# Nanobody variants against the toxin RelE

The starting design is a nanobody (VHH) that lays its CDR3 loop across helices and a neighbouring strand of RelE, an addiction module toxin from Actinomycetota.

Target sequence: MSRLEAKFTASFGSDLKRMAKRKNRNLVELEKVLELVLENSQKSLNELRQRHRMHTLSGKWAGRKECHVANMGDWLLIWSTDERFAYFERTGTHDELFR

Starting design: QVQLQESGGGLVQPGGSLRLSCAASGFISDGTALSWVRQAPGEGREWVSDIRVSDGKRFYADSVKGRFTIARDNVKNTLYLLMDSLKSDDTAVYYCAREFAFKYFRSVNLVDHWGQGTQVTVSS

A model of the two together, with the target as the first chain:
């Protein structure tokens, strides 16, 4: 597997704007997770599974991945991938994303 | 709430110079960068340059490096873009913007606030 290029949706941008207004939301932690997704190596994907509880979504989200940005706090990231790109689609709390 | 207002656009001949200004009001946090983004006719928006608020470090797109200089006056809270050696393909609407200051990522979808834009036209 090869390194992916990042794409960000407009929805992700709106979500991030909302999350950044909240106290103690460390964008450095988000950037670390984004980098793990883009690396797209066996090692980085194992770290996403082990430390960030990455899993595949189903239903209307079929084919997308979800993970937790940090150990504490309700902060999720949702993305999809193809051979070349990772599409960062949403970020936010469980209620905001799955309500 | 942050407000961004650009000025200084206009018509200029190739090889000419312009200085764009952006008056910023409202809180500008250390986790952001102030940037210039441009949109040529019929094209998407292109990131041009930014200055990181926390340390003042400046970054430029390859297309403008050596010709454009970004600067910020922290007392006036004003962002500048000094444009020298202008070329016809620099013709665009130039937007002042506030963006999340990621180390590695630039995208128009990571812009938090946009100004209204100022037109720069480089024409012989």
């Amino acid at each position: 597997m090869s390194r992916l290029e990042a794409k960000f949706t407009a929805s992700f941008g709106s979500d991030l704007k909302r999350m950044a207004k909240r106290k103690n939301r460390n964008l450095v932690e988000l950037e670390k997770v984004l980098e793990l997704v883009l690396e797209n190596s066996q090692k980085s994907l194992n770290e996403l599974r082990q430390r960030h509880r990455m899993h595949t979504l189903s239903g209307k989200w079929a084919g997308r991945k979800e993970c937790h940005v940090a150990n504490m706090g309700d902060w999720l990231l949702i993305w999809s991938t193809d051979e070349r790109f990772a599409y960062f689609e949403r970020t936010g709390t469980h209620d905001e994303l799955f309500r | 709430q942050v407000q961004l207002q650009e000025s200084g656009g206009g018509l200029v001949q190739p090889g000419g110079s312009l200085r764009l200004s952006c008056a910023a009001s409202g809180f500008i946090s250390d986790g952001t960068a102030l940037s210039w983004v441009r949109q040529a006719p019929g094209e998407g928006r292109e990131w041009v340059s930014d200055i990181r608020v926390s340390d003042g470090k400046r970054f430029y797109a390859d297309s403008v490096k050596g010709r454009f200089t970004i600067a910020r006056d922290n007392v006036k809270n004003t962002l500048y873009l000094l444009m020298d050696s202008l070329k016809s393909d620099d013709t665009a609407v130039y937007y002042c913007a506030r963006e999340f200051a990621f180390k590695y990522f630039r995208s128009v979808n990571l812009v938090d606030h946009w100004g209204q834009g100022t037109q720069v036209t480089v024409s012989s």

All structures and binding effects here are computed, not measured, and may be mistaken. Residues are numbered sequentially along each chain, with no antibody scheme.

Binder F100 rests against target L16, K17, A20 and L27, and binder F102 against target L16 and E31. Binder F105 reaches target A6, F8, E31, L34 and L38, while binder L110 meets target F8 and F12. Around this largely hydrophobic core, binder K103 and Y104 make backbone hydrogen bonds to target E31, as binder D112 does to target K17. Binder N109 hydrogen-bonds to the backbone of target F8.

Each round makes substitutions in the template, meaning the best design so far. Substitutions always refer to the binder.

## Round 1: F100->W/L110->I

After F100->W/L110->I, the binder is predicted to hold RelE far more loosely than the template does. F100 lies against the target's helices and L110 against target F8 and F12, but the variant cannot be placed reliably. A larger ring or a branch nearer the backbone may spoil the fit; the two effects cannot be separated.

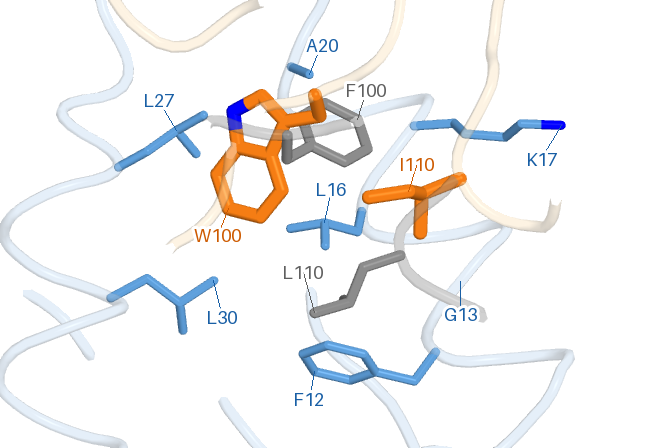
F100->W/L110->I, with old side chains in gray, new ones in orange and target residues, including F12, L16, K17 and L27, in blue. Here and below, any dashes link polar atoms that lie close in one sampled model; the text counts only contacts that most of the models share.

## Round 2: H113->Y

Our model estimates that H113->Y leaves binding about the same, so the template stays. Histidine only grazes target K17, and tyrosine makes no lasting contact, which suggests that this position contributes little.

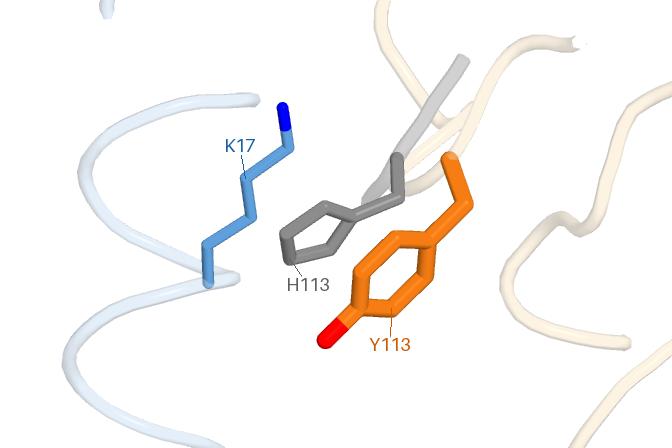
H113->Y beside target K17.

## Round 3: F102->R/L110->D

Relative to the template, F102->R/L110->D makes the nanobody a far poorer predicted binder. The original side chains cover target L16 and E31, and F8 and F12, respectively, and the variant has no dependable pose. Both substitutions bring charge to mostly nonpolar surfaces, where shedding water is likely to be costly.

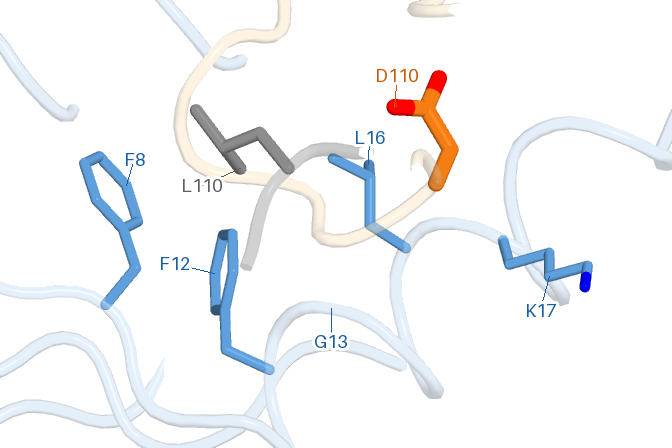
L110->D laid onto the template's pose, near target F8, F12 and L16.

## Round 4: F100->S/D112->E

The F100->S/D112->E mutant is expected to bind far less avidly than the template, and its contacts are uncertain. Serine is probably too small and polar to replace a ring spanning target L16, K17, A20 and L27. Glutamate keeps the charge of D112, though its extra length could disturb the contact with target K17.

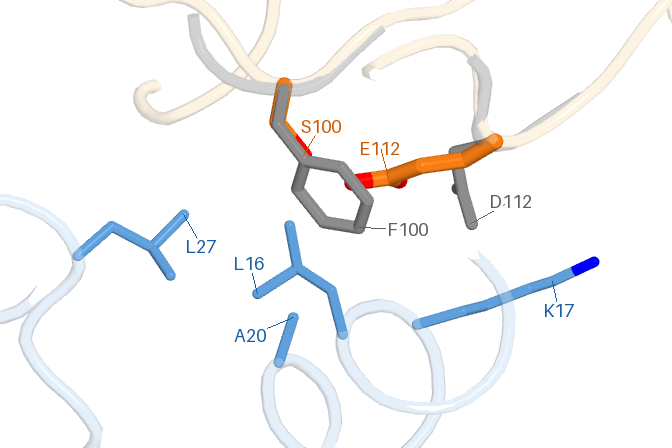
F100->S/D112->E laid onto the template's pose, with target L16, K17, A20 and L27.

## Round 5: K57->S/F102->L

After K57->S/F102->L, the modelled grip on RelE is looser than the template's, and no clear pose emerges. Binder K57, in CDR2, has no stable target contact, whereas F102 sits against target L16 and E31. Leucine may fill that space less completely, although an effect of K57->S cannot be excluded.

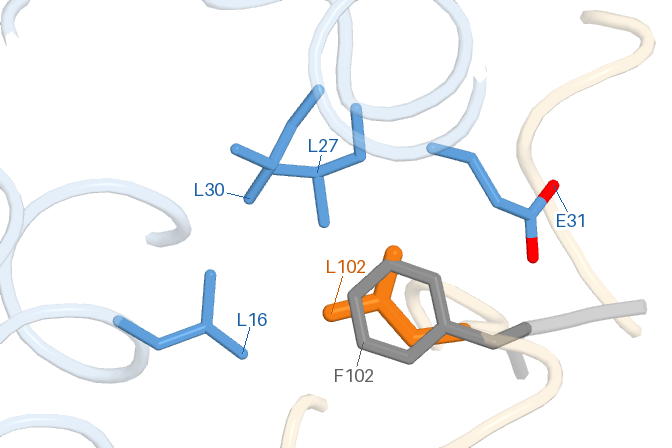
F102->L among target L16, L27, L30 and E31.

## Round 6: F102->W

Our model estimates that F102->W diminishes binding. Tryptophan remains aromatic, but its double ring may be too bulky for the place phenylalanine occupies beside target L16 and E31. Its own position is unresolved.

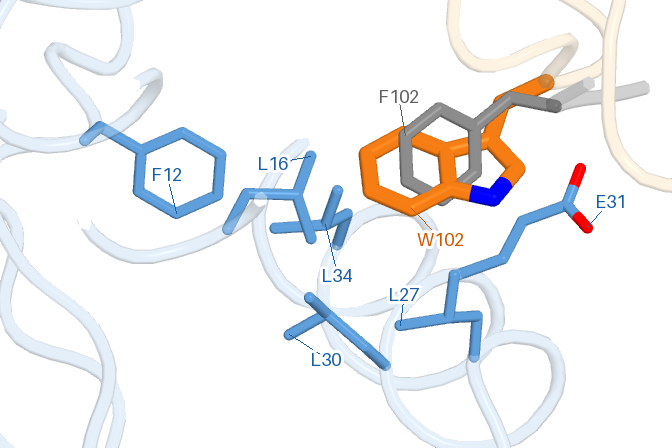
F102->W with target F12, L16, L27, L30, E31 and L34.

## Round 7: L110->M

Compared with the template, L110->M gives a poorer predicted binder, with no reliable placement. Methionine is also hydrophobic, but longer and more flexible, so leucine's compact, branched shape may be what suits the rings of target F8 and F12.

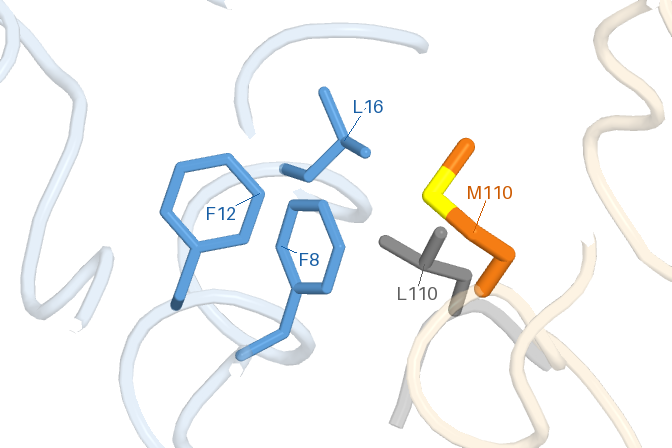
L110->M laid onto the template's pose, beside target F8, F12 and L16.

## Round 8: F102->R

The F102->R mutant is predicted to bind far less avidly than the template. This substitution from round 3 is therefore damaging even alone. With no trustworthy pose, the likely reading is that losing the ring against target L16 costs more than any attraction to target E31 repays.

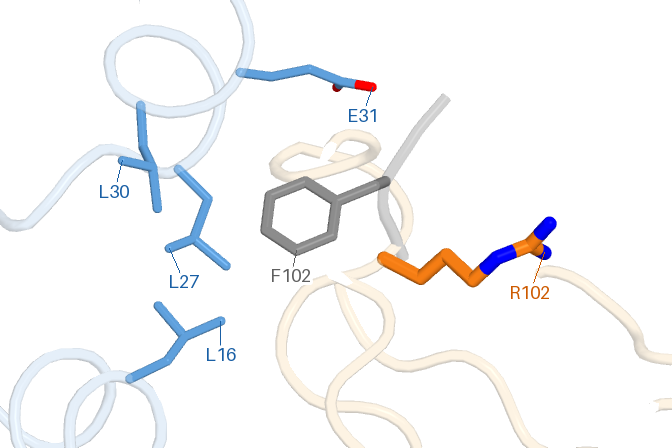
F102->R laid onto the template's pose, among target L16, L27, L30 and E31.

## Round 9: F102->N

After F102->N, the binder is expected to hold on far more loosely than the template, and it finds no convincing position. A short, polar amide probably cannot replace the ring's contact with target L16 and E31. Avoiding charge is apparently not enough here.

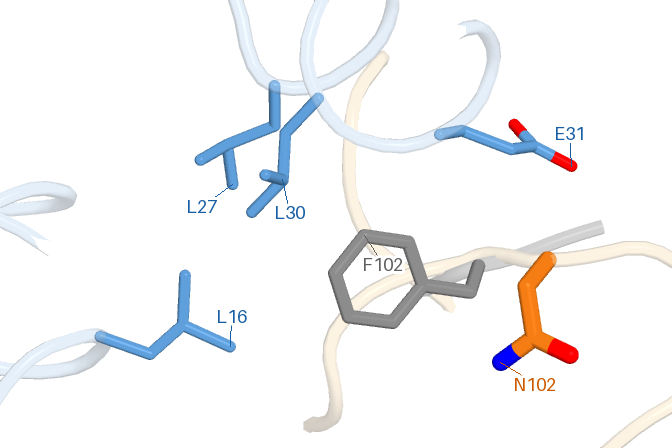
F102->N with target L16, L27, L30 and E31.

## Round 10: G31->R

Our model estimates that G31->R boosts binding, and this variant becomes the template. Neither glycine nor arginine at this CDR1 position keeps a steady hold on the target, so direct contacts do not explain the gain. Longer-range electrostatic attraction or a less flexible loop are possibilities.

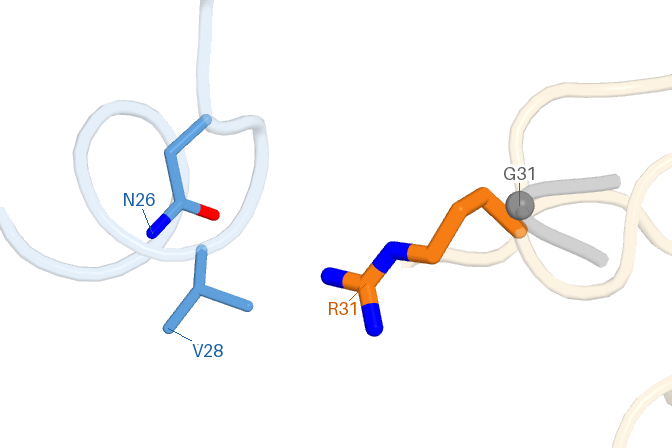
G31->R near target N26 and V28.

## Round 11: F102->Y

Relative to the new template, F102->Y makes the nanobody a far poorer binder in the prediction. F102 now lies against target L16, L30 and E31, while the tyrosine variant cannot be positioned with confidence. The only addition is a hydroxyl, which suggests that the ring's tip has neither spare room nor a hydrogen-bond partner.

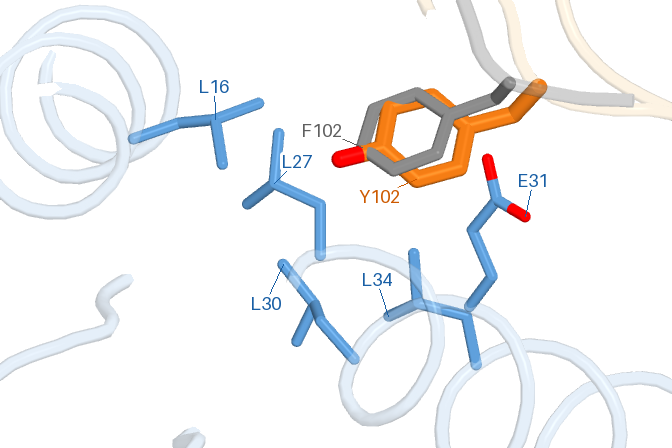
F102->Y among target L16, L27, L30, E31 and L34.

## Round 12: F105->L/R106->H

The F105->L/R106->H mutant is expected to bind more avidly than the template, and both substitutions are carried forward with G31->R. F105 contacts target F8, E31, L34, E35 and L38, of which leucine keeps F8 and L38. Neither residue at binder position 106 has a persistent contact.

Nearby, binder F102 gains contact with target L34, while binder Y104 loses its backbone hydrogen bond to target E31 and its contact with target E35. The smaller leucine may let F102 settle further in, but neither substitution can be credited alone.

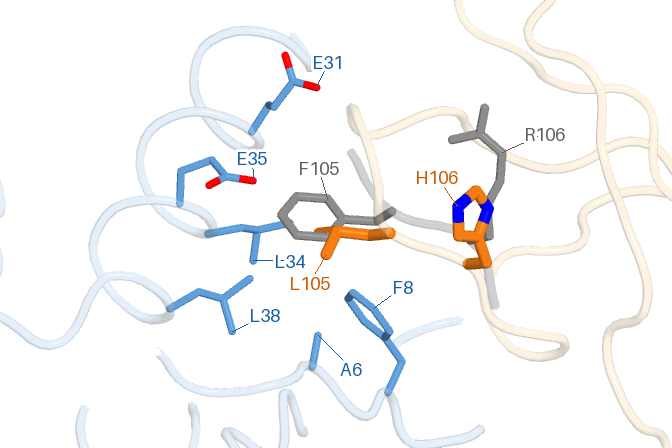
F105->L/R106->H with target A6, F8, E31, L34, E35 and L38.

## Round 13: F102->R/D112->S

After F102->R/D112->S, the computed hold on RelE is far looser than the template's, with no settled pose. The substitutions remove the ring against target L16, E31 and L34 and the acidic side chain beside target K17. Round 8 suggests that arginine could account for the loss, leaving serine's share unknown.

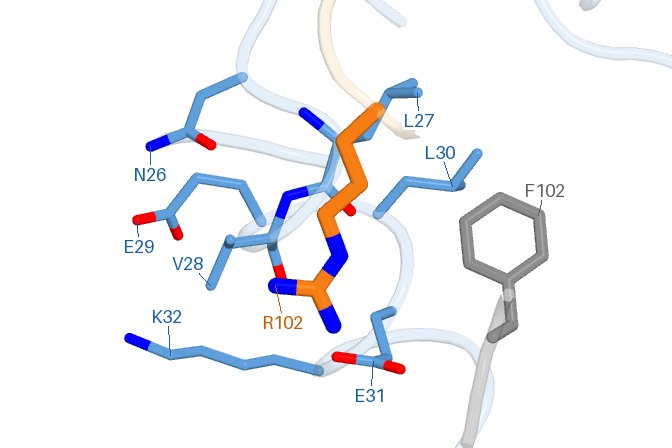
F102->R laid onto the template's pose, with target N26 through K32.

## Round 14: V111->W

Our model estimates that V111->W greatly diminishes binding. Valine only brushes target K17 and the variant's placement is uncertain, so contacts say little about why. A bulky ring between binder L110 and D112 might distort the loop that presents them.

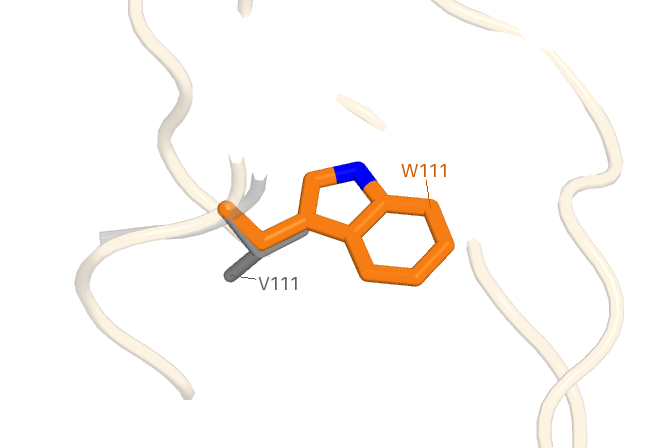
V111->W laid onto the template's pose, with no target residue close enough to draw.

## Round 15: R31->I

Against the template, R31->I yields a poorer predicted binder. Binder R31 now skims target L27, V28 and E31, whereas isoleucine sits against target L27. That firmer nonpolar contact may not make up for losing a positive charge near the target's acidic E31.

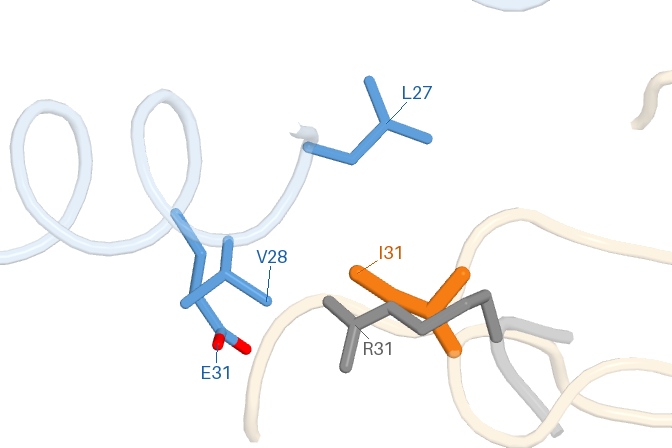
R31->I beside target L27, V28 and E31.

## Round 16: R31->A/N109->V

The R31->A/N109->V mutant is predicted to bind far less avidly than the template and has no well-defined pose. N109 lies along target F8, T9 and A10 and hydrogen-bonds to the F8 backbone, which valine's side chain cannot do. Alanine also removes the charge at binder position 31, so both substitutions may contribute.

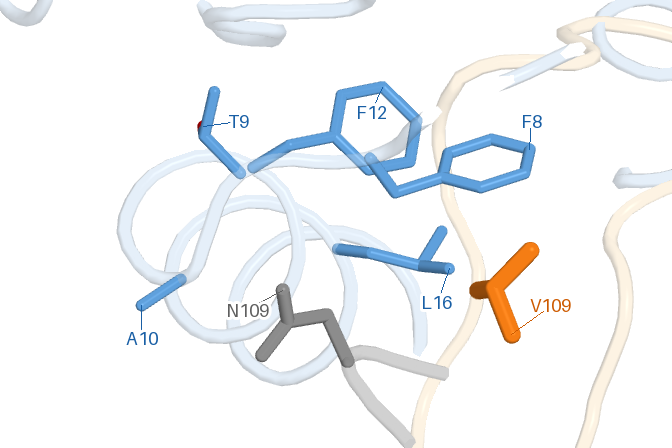
N109->V laid onto the template's pose, near target F8, T9 and A10.

## Round 17: Y104->N

After Y104->N, the binder is predicted to hold RelE more tightly than the template does, and the substitution is kept. Y104 lost its target contacts in round 12, and asparagine forms no steady ones, leaving the gain unexplained by contacts. A small polar residue may better suit the loop's shape or its exposure to water.

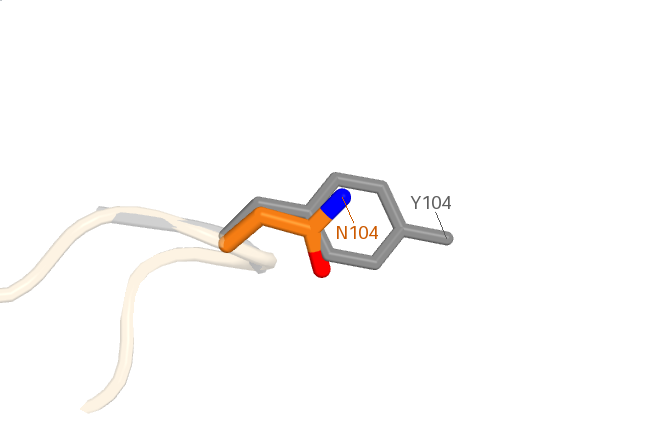
Y104->N, with no target residue close enough to draw.

## Round 18: F100->P/N109->Q

Our model estimates that F100->P/N109->Q sharply diminishes binding, so the template stays. Where F100 covers target L16, K17, A20 and L27, proline only grazes L16 and L27. Glutamine still lies along target F8, T9 and A10, but its hydrogen bond goes to the backbone of A10 instead of F8. The lost packing, proline's rigid backbone and the shifted bond could each play a part.

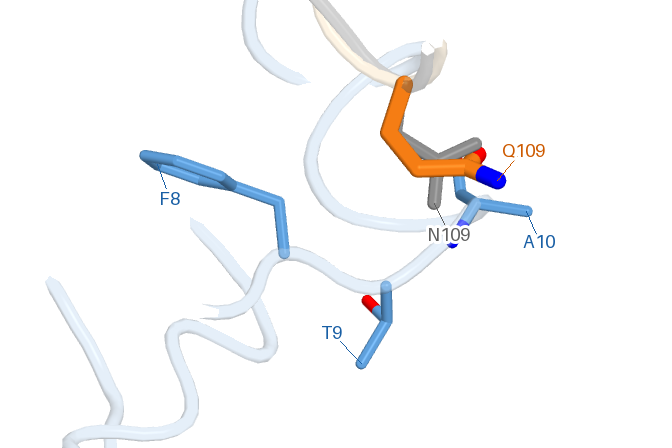
N109->Q with target F8, T9 and A10.

## The resulting design

The best design carries G31->R/Y104->N/F105->L/R106->H. It is predicted to bind far better than the starting design, and its interface is modelled with confidence.

Final sequence: QVQLQESGGGLVQPGGSLRLSCAASGFISDRTALSWVRQAPGEGREWVSDIRVSDGKRFYADSVKGRFTIARDNVKNTLYLLMDSLKSDDTAVYYCAREFAFKNLHSVNLVDHWGQGTQVTVSS

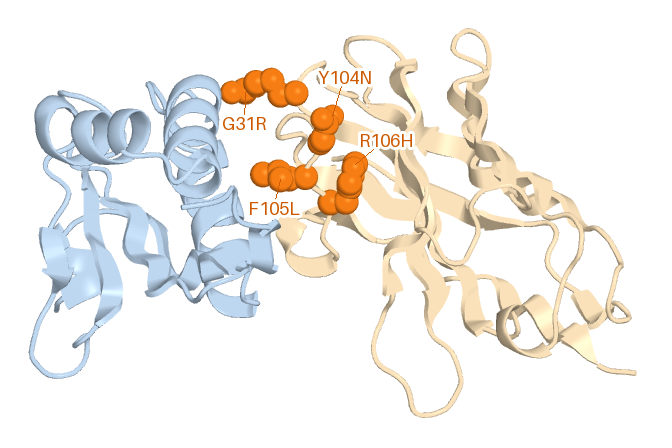
The whole final complex, with the target in pale blue, the binder in pale orange and side chains that differ from the start as orange spheres.

## What RelE wants from a binder

The predictions favor a closely fitted hydrophobic core in CDR3. The clearest preference is for phenylalanine at binder position 102, against target L16, L30, E31 and L34: tryptophan fares worse, and tyrosine, asparagine and arginine far worse. Binder L110, against target F8 and F12, is preferred over methionine. Binder F100 covers target L16, K17, A20 and L27 and appears worth keeping, although it is only ever replaced alongside another substitution.

Around that core, the favored design keeps the short amide of binder N109 bonded to the backbone of target F8, the backbone of binder K103 bonded to target E31, and binder D112 against target K17. Binder L105, introduced together with H106, meets target F8 and L38, and binder S107 also touches target F8. At the binder's margins, the predictions prefer arginine at 31 and asparagine at 104, though neither makes a firm contact.

The predictions argue against charged or polar side chains in the hydrophobic core and against extra bulk at binder positions 102 and 111. They also suggest that fit matters more than the reach of any one side chain, since the design with L105 and H106 outranks its predecessor even though leucine touches less of the target.